# Engineering a Nanobody Against Acetyl-Coenzyme A Synthetase

The target is acetyl-coenzyme A synthetase from *Stegodyphus dumicola*.

Target sequence, possibly a single domain: MQHPAVHEVAVVGAPDPLRGAKVKAYVVLQDGWEATETLVRELQQHAKRLTAPYKYPREIEFVHTLPKTFSGKVKRDILRKHAENGEGSWE

Starting nanobody, numbered sequentially rather than by an antibody scheme: EVQLVESGGGLVQAGESLRLSCAASGSDVKFSPMGWYRQPPGKQREGVAAITYYGRTKYAESVKGRFAISKANAKNTVYLQMNSLRPEDTAVYYCKVNALLESYWGQGTQVTVSS

Predicted complex (target, then binder):
């Protein structure tokens, strides 16, 4: 279910040494919405209400567009590689 | 338009400390990971430390325990505290914002560690 602020979203799993995986969401906002800390919390709470508590995105990053194939499918490998930034990508 | 401004480089003696700062402009990159890379004389640019908006960090093995990365999210500014500096830490240090589809780099700041 979509939030009014969300134009597009893609979620990927990222490695988590303590839990095996965590969820990161890449969000394209609707026009007129700003990328704020308050909006991150609103989107996380919205996702918690709609899914199992451990499946909501623990990290949200706002992006201008999602990388897609010519057929319009999201290139999740690009998202997963990006999501490894900050943990383990040098080792 | 994203601009990165680095500061804090300089010449120091082995064993001393420096703190680098990098302020990033642009609200659309506020949530992107940020980090520091360095290019030693005559060598390829290499990763030093990175931090996500949510506080997850990573470090190159050669700097673990000596360097600490932190971020002031309200100022969109990342810091690198460099302790116990060694001559081999001599390099141009670059700030990077790692946005999903492109990366943004600072102009670099020189750090020179003399023995």
């Amino acid at each position: 279910m979509q939030h009014p602020a969300v134009h597009e979203v893609a979620v990927v799993g990222a490695p988590d040494p303590l839990r095996g995986a965590k969820v990161k969401a890449y969000v394209v906002l609707q026009d007129g919405w700003e990328a704020t800390e308050t909006l991150v919390r609103e989107l996380q709470q919205h996702a918690k209400r709609l899914t199992a508590p451990y499946k909501y995105p623990r990290e949200i990053e706002f992006v201008h567009t999602l990388p897609k194939t010519f057929s319009g499918k999201v290139k999740r490998d690009i998202l997963r590689k990006h999501a490894e930034n900050g943990e383990g990508s040098w080792e | 338009e994203v601009q990165l401004v680095e500061s804090g480089g300089g010449l120091v003696q082995a064993g001393e400390s420096l703190r680098l700062s990098c302020a990033a402009s642009g609200s659309d990159v506020k949530f992107s990971p940020m980090g520091w890379y360095r290019q030693p004389p005559g060598k390829q640019r290499e990763g030093v430390a990175a931090i996500t908006y949510y506080g997850r960090t990573k470090y190159a093995e050669s700097v673990k325990g000596r360097f600490a990365i932190s971020k002031a999210n309200a100022k969109n500014t990342v810091y690198l505290q460099m302790n116990s500096l060694r001559p081999e830490d001599t390099a141009v240090y670059y700030c990077k914002v790692n946005a999903l589809l492109e990366s943004y780099w600072g102009q670099g700041t020189q750090v020179t560690v003399s023995s």

All structures and changes in binding described here are computed predictions, unconfirmed by experiment.

## 1. Thr52Ser/Tyr53Met

Thr52Ser/Tyr53Met, in the binder's CDR2 loop, is predicted to be strongly harmful. In the starting design, Thr52 only grazes the target, while Tyr53 donates a hydrogen bond to target Glu37. Methionine has no hydroxyl to make that bond, a plausible cost, but the candidate cannot be placed reliably enough to check. The starting design remains the current lead.

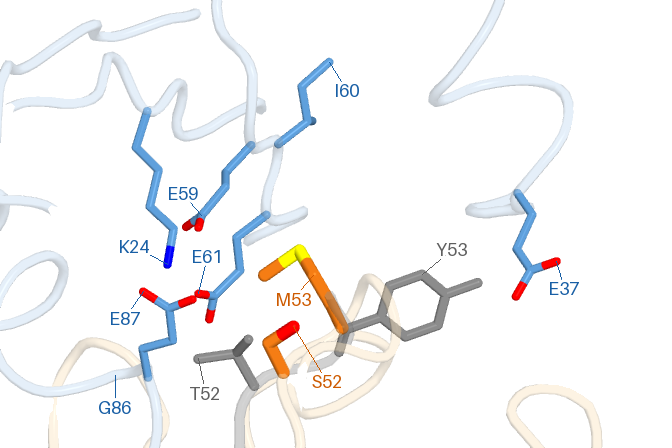
Thr52Ser/Tyr53Met, with old side chains in gray, new ones in orange, and target residues including Glu37 and Glu59 in blue. Throughout, dashed lines are the polar contacts of just the one model drawn; the discussion ignores those that don't recur across predictions.

## 2. Ser32Tyr/Tyr54Asn/Leu100Gly

Ser32Tyr/Tyr54Asn/Leu100Gly is also predicted to be very harmful. In the current lead, Ser32 hydrogen-bonds to target Glu61, Tyr54 lies against target Glu59 and Ile60, and Leu100 nestles among target Tyr26, Val63, Leu79 and His82. No trustworthy model of the new complex emerges. Tyrosine may crowd the serine's place, while asparagine and glycine give up nonpolar surface.

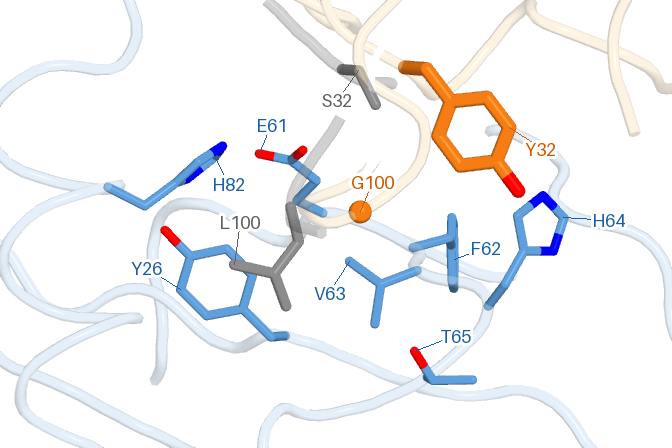
Ser32Tyr/Leu100Gly near target Tyr26, Glu61, Val63 and His82.

## 3. Phe31Tyr/Tyr54Trp

The aromatic exchanges Phe31Tyr/Tyr54Trp are predicted to be harmful. Phe31, in CDR1, covers a target patch formed by Ala35, Thr36, Glu37, Val40, Glu61 and Phe62, of which Tyr31 retains only Ala35 and Phe62. Trp54 preserves a hydrogen bond to the backbone of target Ile60 but trades packing on Glu59 for Val40.

The binder shifts, and its Ser32 and Tyr53 lose their hydrogen bonds. Either the added hydroxyl or the larger ring could be responsible.

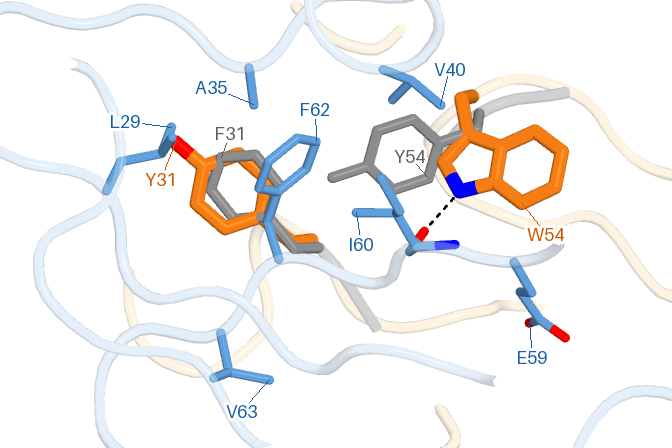
Phe31Tyr/Tyr54Trp near target Ala35, Val40, Ile60 and Phe62, with the old binder overlaid on the new pose.

## 4. Phe31Trp/Tyr59Met

Phe31Trp/Tyr59Met is predicted to be helpful, and this candidate becomes the current lead. Trp31 meets the same target residues as phenylalanine, including Ala35, Val40 and Phe62. Binder position 59 only brushes target Trp90, before and after. The broader indole ring may cover its patch more fully, although the effects of the two replacements cannot be separated.

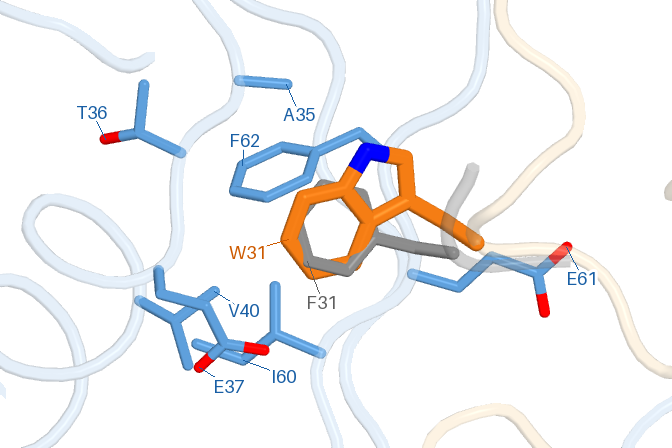
Phe31Trp beside target Ala35, Thr36, Glu37, Val40 and Phe62.

## 5. Ser32Lys/Leu100Arg/Leu101Asp

Adding charges with Ser32Lys/Leu100Arg/Leu101Asp is predicted to be severely harmful. In the current lead's CDR3, Leu100 occupies the largely nonpolar target pocket of Tyr26, Val63, Pro67, Leu79 and His82, and Leu101 rests on target Pro67. The candidate has no dependable binding arrangement. Charged groups are costly to withdraw from water, which probably counts against them here, and lysine may be too long to reproduce Ser32's bond to target Glu61.

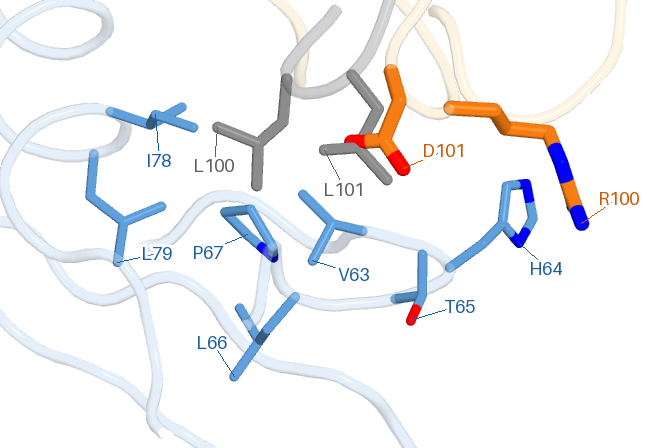
Leu100Arg/Leu101Asp near target Val63, Pro67 and Leu79, with the candidate overlaid on the earlier pose.

## 6. Ser27Gln/Asp28Leu

In CDR1, Ser27Gln/Asp28Leu is predicted to be helpful. Neither original residue holds a persistent contact in the current lead. Leu28 now lies against target Phe62, Val63 and His64, while Gln27 just reaches His64. The likeliest explanation is that leucine adds hydrophobic packing where aspartate contributed little. Both replacements are carried forward.

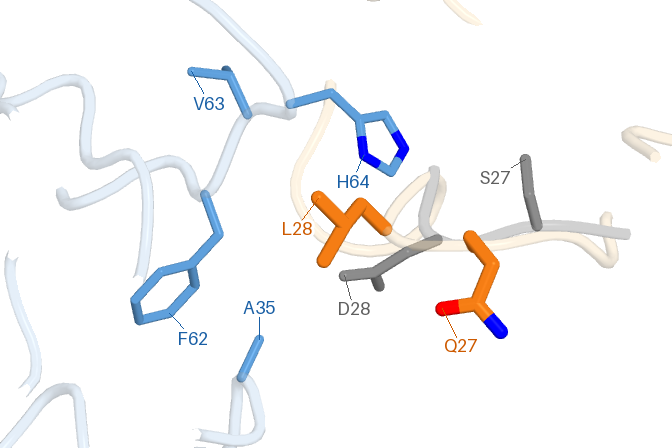
Ser27Gln/Asp28Leu alongside target Phe62, Val63 and His64.

## 7. Tyr53Pro/Asn98Lys/Leu100Phe

Tyr53Pro/Asn98Lys/Leu100Phe is predicted to be highly harmful. Pro53 abandons the tyrosine's bond and packing with target Glu37. Lys98 touches target Glu91 but lacks the backbone hydrogen bond from Asn98 to target His82. Phe100 keeps the leucine's neighbors and adds backbone hydrogen bonds, yet the binder moves, and its Trp31 and Pro33 each lose some packing. The new contacts apparently fail to repay the disruption.

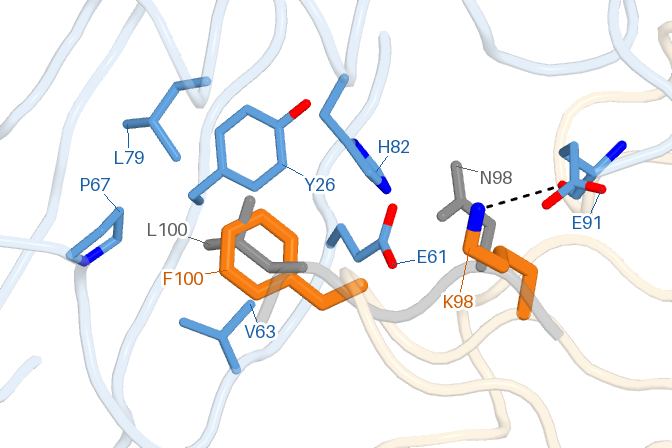
Asn98Lys/Leu100Phe with target Tyr26, Leu79, His82 and Glu91.

## 8. Pro33Phe/Leu100Gly

The prediction for Pro33Phe/Leu100Gly is strongly harmful. Binder position 33 exchanges target His82 for Asn85, and Gly100 has no side chain to fill the nonpolar pocket. Binder Leu101 moves onto target Tyr26, Val63 and Leu79 but leaves Thr65, and binder Ser32 loses its bond to target Glu61. A neighbor can thus partly fill a vacancy without rescuing predicted binding.

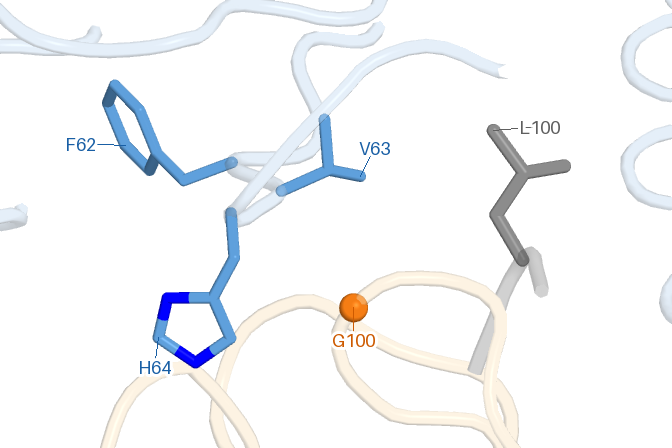
Leu100Gly near target Phe62, Val63 and His64, with the old binder overlaid on the new pose.

## 9. Trp31Arg/Ala50Pro

Trp31Arg/Ala50Pro is predicted to be very harmful. Arg31 forms a salt bridge with target Glu37 but no longer covers Ala35, Thr36 or Phe62. Pro50 gains packing on target Trp90, while binder Tyr54 loses its packing on target Ile60. An ion pair seems a poor substitute for a broad ring, and proline may also strain the start of CDR2.

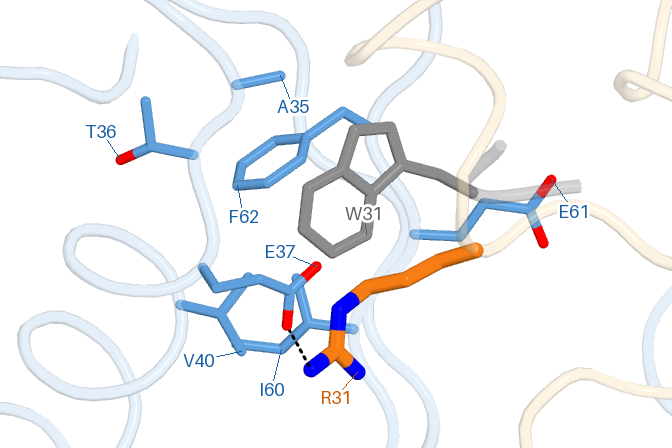
Trp31Arg among target Ala35, Glu37, Val40 and Phe62.

## 10. Thr52Asn/Arg56Asn/Leu101Met

Predicted to be helpful, Thr52Asn/Arg56Asn/Leu101Met becomes the current lead. Asn52 hydrogen-bonds to target Glu59 and Asn85, which threonine scarcely reaches. Replacing Arg56 sacrifices a salt bridge with target Glu59 and a bond to the backbone of Ala83, but removes a positive charge from beside target Lys22 and Lys24. Asn56 bonds through its backbone to target Asn85.

Met101 rests on target Thr65 and Pro67 as leucine does, and binder Gln27 gains packing and a backbone bond with target His64. Better hydrogen bonding and less repulsion may both contribute.

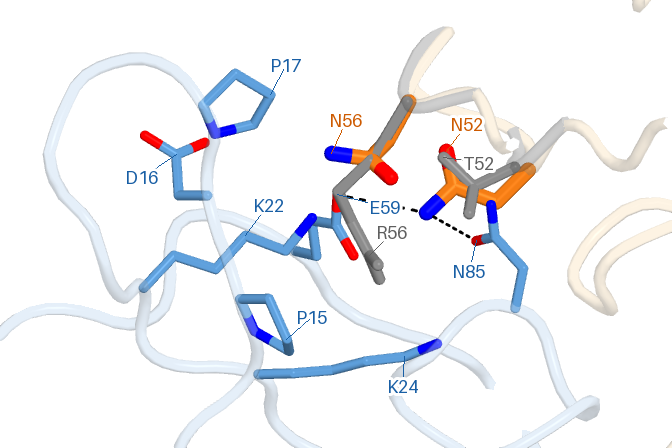
Thr52Asn/Arg56Asn with target Lys22, Lys24, Glu59 and Asn85.

## 11. Tyr53Arg/Tyr54Phe/Leu100Val

Tyr53Arg/Tyr54Phe/Leu100Val is predicted to be severely harmful. Arg53 turns the hydrogen bond with target Glu37 into a salt bridge. Phe54 keeps its packing but, lacking a hydroxyl, cannot bond to the backbone of target Ile60. Val100 touches the same pocket residues as leucine, perhaps less snugly. These modest contact changes do not fully explain so large a penalty.

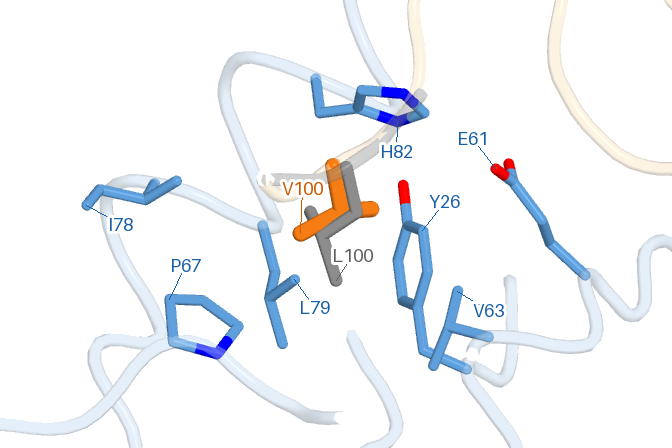
Leu100Val among target Tyr26, Val63, Pro67, Leu79 and His82.

## 12. Trp31Phe/Asn98Glu

The pair Trp31Phe/Asn98Glu is predicted to be harmful. Phe31 keeps the tryptophan's partners and adds target Glu37. Glu98 retains the backbone bond to target His82 but leaves Gly86, and binder Gln27 turns from target His64 to Ala35. The result fits a preference for the larger ring at position 31, although a new negative charge near an acidic target surface could also matter.

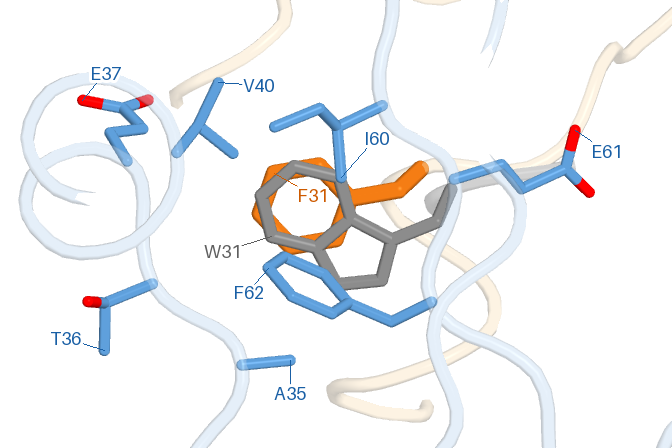
Trp31Phe beside target Ala35, Glu37, Val40 and Phe62.

## 13. Ala50Phe/Ile51Asp

At the start of CDR2, Ala50Phe/Ile51Asp is predicted to be highly harmful. Phe50 contacts target Trp90 as alanine does, but binder Ala60 loses its hold on that residue. Asp51 gives up only a faint contact with target Asn85. The interface explains little here. Isoleucine at this position usually faces a nanobody's core, so aspartate may unsettle the loop's support.

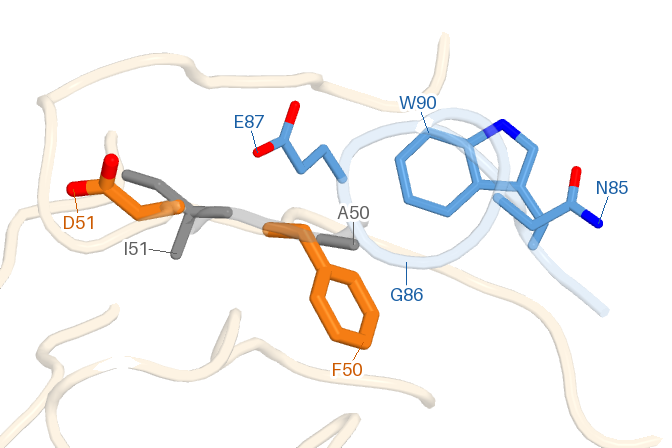
Ala50Phe/Ile51Asp near target Asn85, Glu87 and Trp90.

## 14. Leu28Val/Ile51Val

Shortening two side chains with Leu28Val/Ile51Val is predicted to be harmful. Val28 still meets target Val63 and His64 but falls short of Phe62, and neighboring binder Gln27 disengages from His64. Val51 loses a marginal contact with target Asn85. Leucine's reach seems valuable at position 28, though altered packing within the binder at position 51 could contribute.

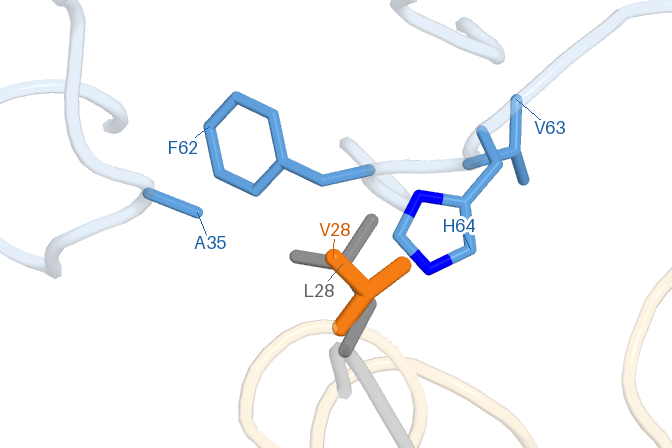
Leu28Val alongside target Phe62, Val63 and His64.

## 15. Asn52His/Asn56Leu

Asn52His/Asn56Leu is predicted to be harmful as well. His52 keeps the hydrogen bond to target Glu59, and Leu56 finds packing on target Pro17 and Glu87. However, neither position now bonds to target Asn85. This polar region appears to reward well-placed hydrogen bonds more than added bulk.

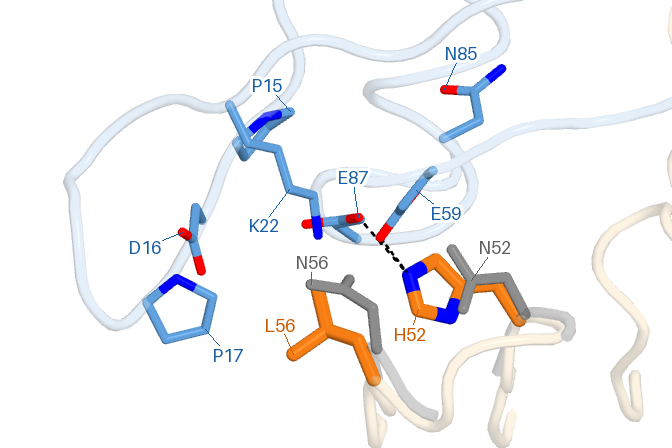
Asn52His/Asn56Leu with target Pro17, Glu59, Asn85 and Glu87.

## 16. Ser32Arg/Asn52Leu

A strongly harmful effect is predicted for Ser32Arg/Asn52Leu. Despite its complementary charge, Arg32 only skims target Glu61, where serine makes a hydrogen bond. Leu52 touches target Gly86, but its side chain cannot bond to Glu59 or Asn85. Binder Gln27, Trp31 and Ala60 also lose contacts. Arginine is probably too long for this site, and leucine leaves polar partners unmatched.

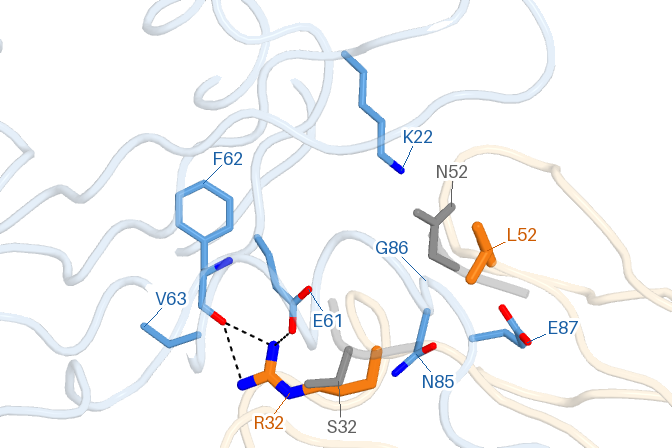
Ser32Arg/Asn52Leu near target Glu61, Val63, Asn85 and Gly86.

## 17. Trp31Arg/Tyr54Phe

Trp31Arg/Tyr54Phe is predicted to be very harmful. Arg31 again pairs with target Glu37, but keeps only Val40 from the tryptophan's patch. Phe54 stays on target Glu59 while losing both packing and hydrogen bonding with Ile60, and binder Gln27 and Leu28 shed contacts. As in candidate 9, the salt bridge seems unable to offset the losses around it.

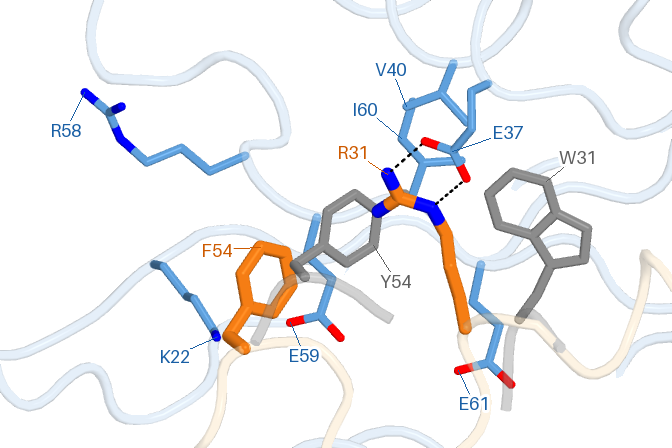
Trp31Arg/Tyr54Phe with target Glu37, Val40, Glu59 and Ile60.

## 18. Trp31Val/Pro33Thr

Within CDR1, Trp31Val/Pro33Thr is predicted to be severely harmful. Val31 reaches only target Phe62. Thr33 gives up proline's packing on target His82 and Asn85 and bonds to Glu61, while binder Ser32 loses its own bond to that glutamate. The candidate apparently swaps one polar partner for another while uncovering most of the tryptophan's patch.

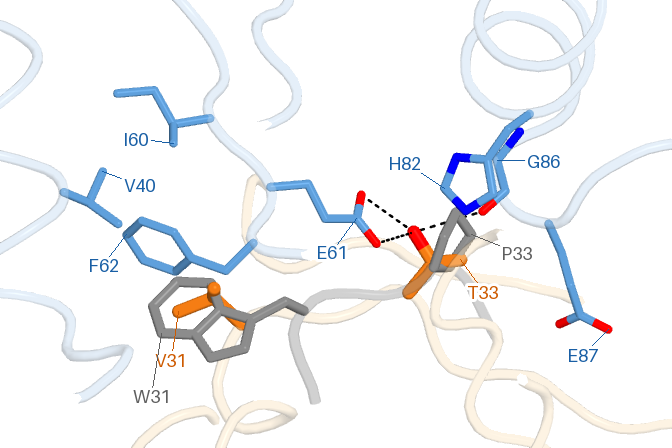
Trp31Val/Pro33Thr near target Val40, Glu61, Phe62 and His82.

## The final design and the target's preferences

Candidate 10 is the best design overall and is predicted to bind far better than the starting nanobody, with a confidently modelled interface. It accumulates Ser27Gln/Asp28Leu/Phe31Trp/Thr52Asn/Arg56Asn/Tyr59Met/Leu101Met.

Final sequence: EVQLVESGGGLVQAGESLRLSCAASGQLVKWSPMGWYRQPPGKQREGVAAINYYGNTKMAESVKGRFAISKANAKNTVYLQMNSLRPEDTAVYYCKVNALMESYWGQGTQVTVSS

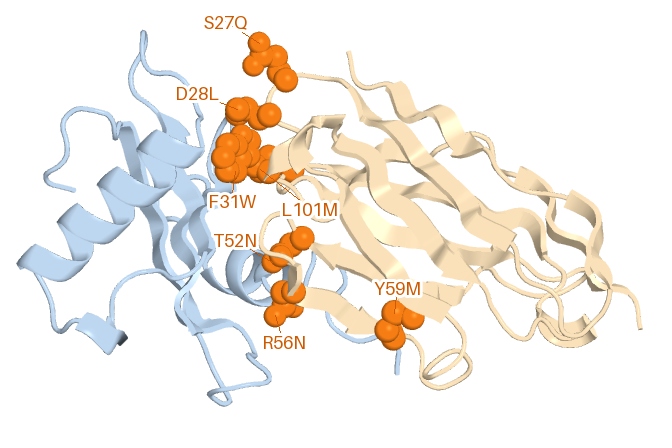
The final complex, with the target in pale blue, the binder in pale orange, and side chains that differ from the start as orange spheres.

Every candidate combines replacements, so preferences at single positions are inferences. For packing, the predictions favor a broad aromatic ring at binder position 31, preferably tryptophan, over target Ala35, Val40 and Phe62. They favor leucine at 28, long enough to span target Phe62 to His64, and leucine at 100 in the pocket around target Tyr26 and Leu79. Binder Pro33 and a nonpolar residue at 101 extend this surface.

For polar contacts, they favor compact, neutral side chains: binder Ser32 facing target Glu61, Asn52 bridging target Glu59 and Asn85, and Asn56 in place of a positive charge near the target's lysines. Tyrosines at binder positions 53 and 54 supply hydroxyls for target Glu37 and the Ile60 backbone.

The predictions disfavor shrinking or charging the binder's hydrophobic anchors, enlarging position 32, and placing proline or a bulky ring at 50 or a charge at 51. They also disfavor trading aromatic residues for arginine, even where it forms a salt bridge with the target.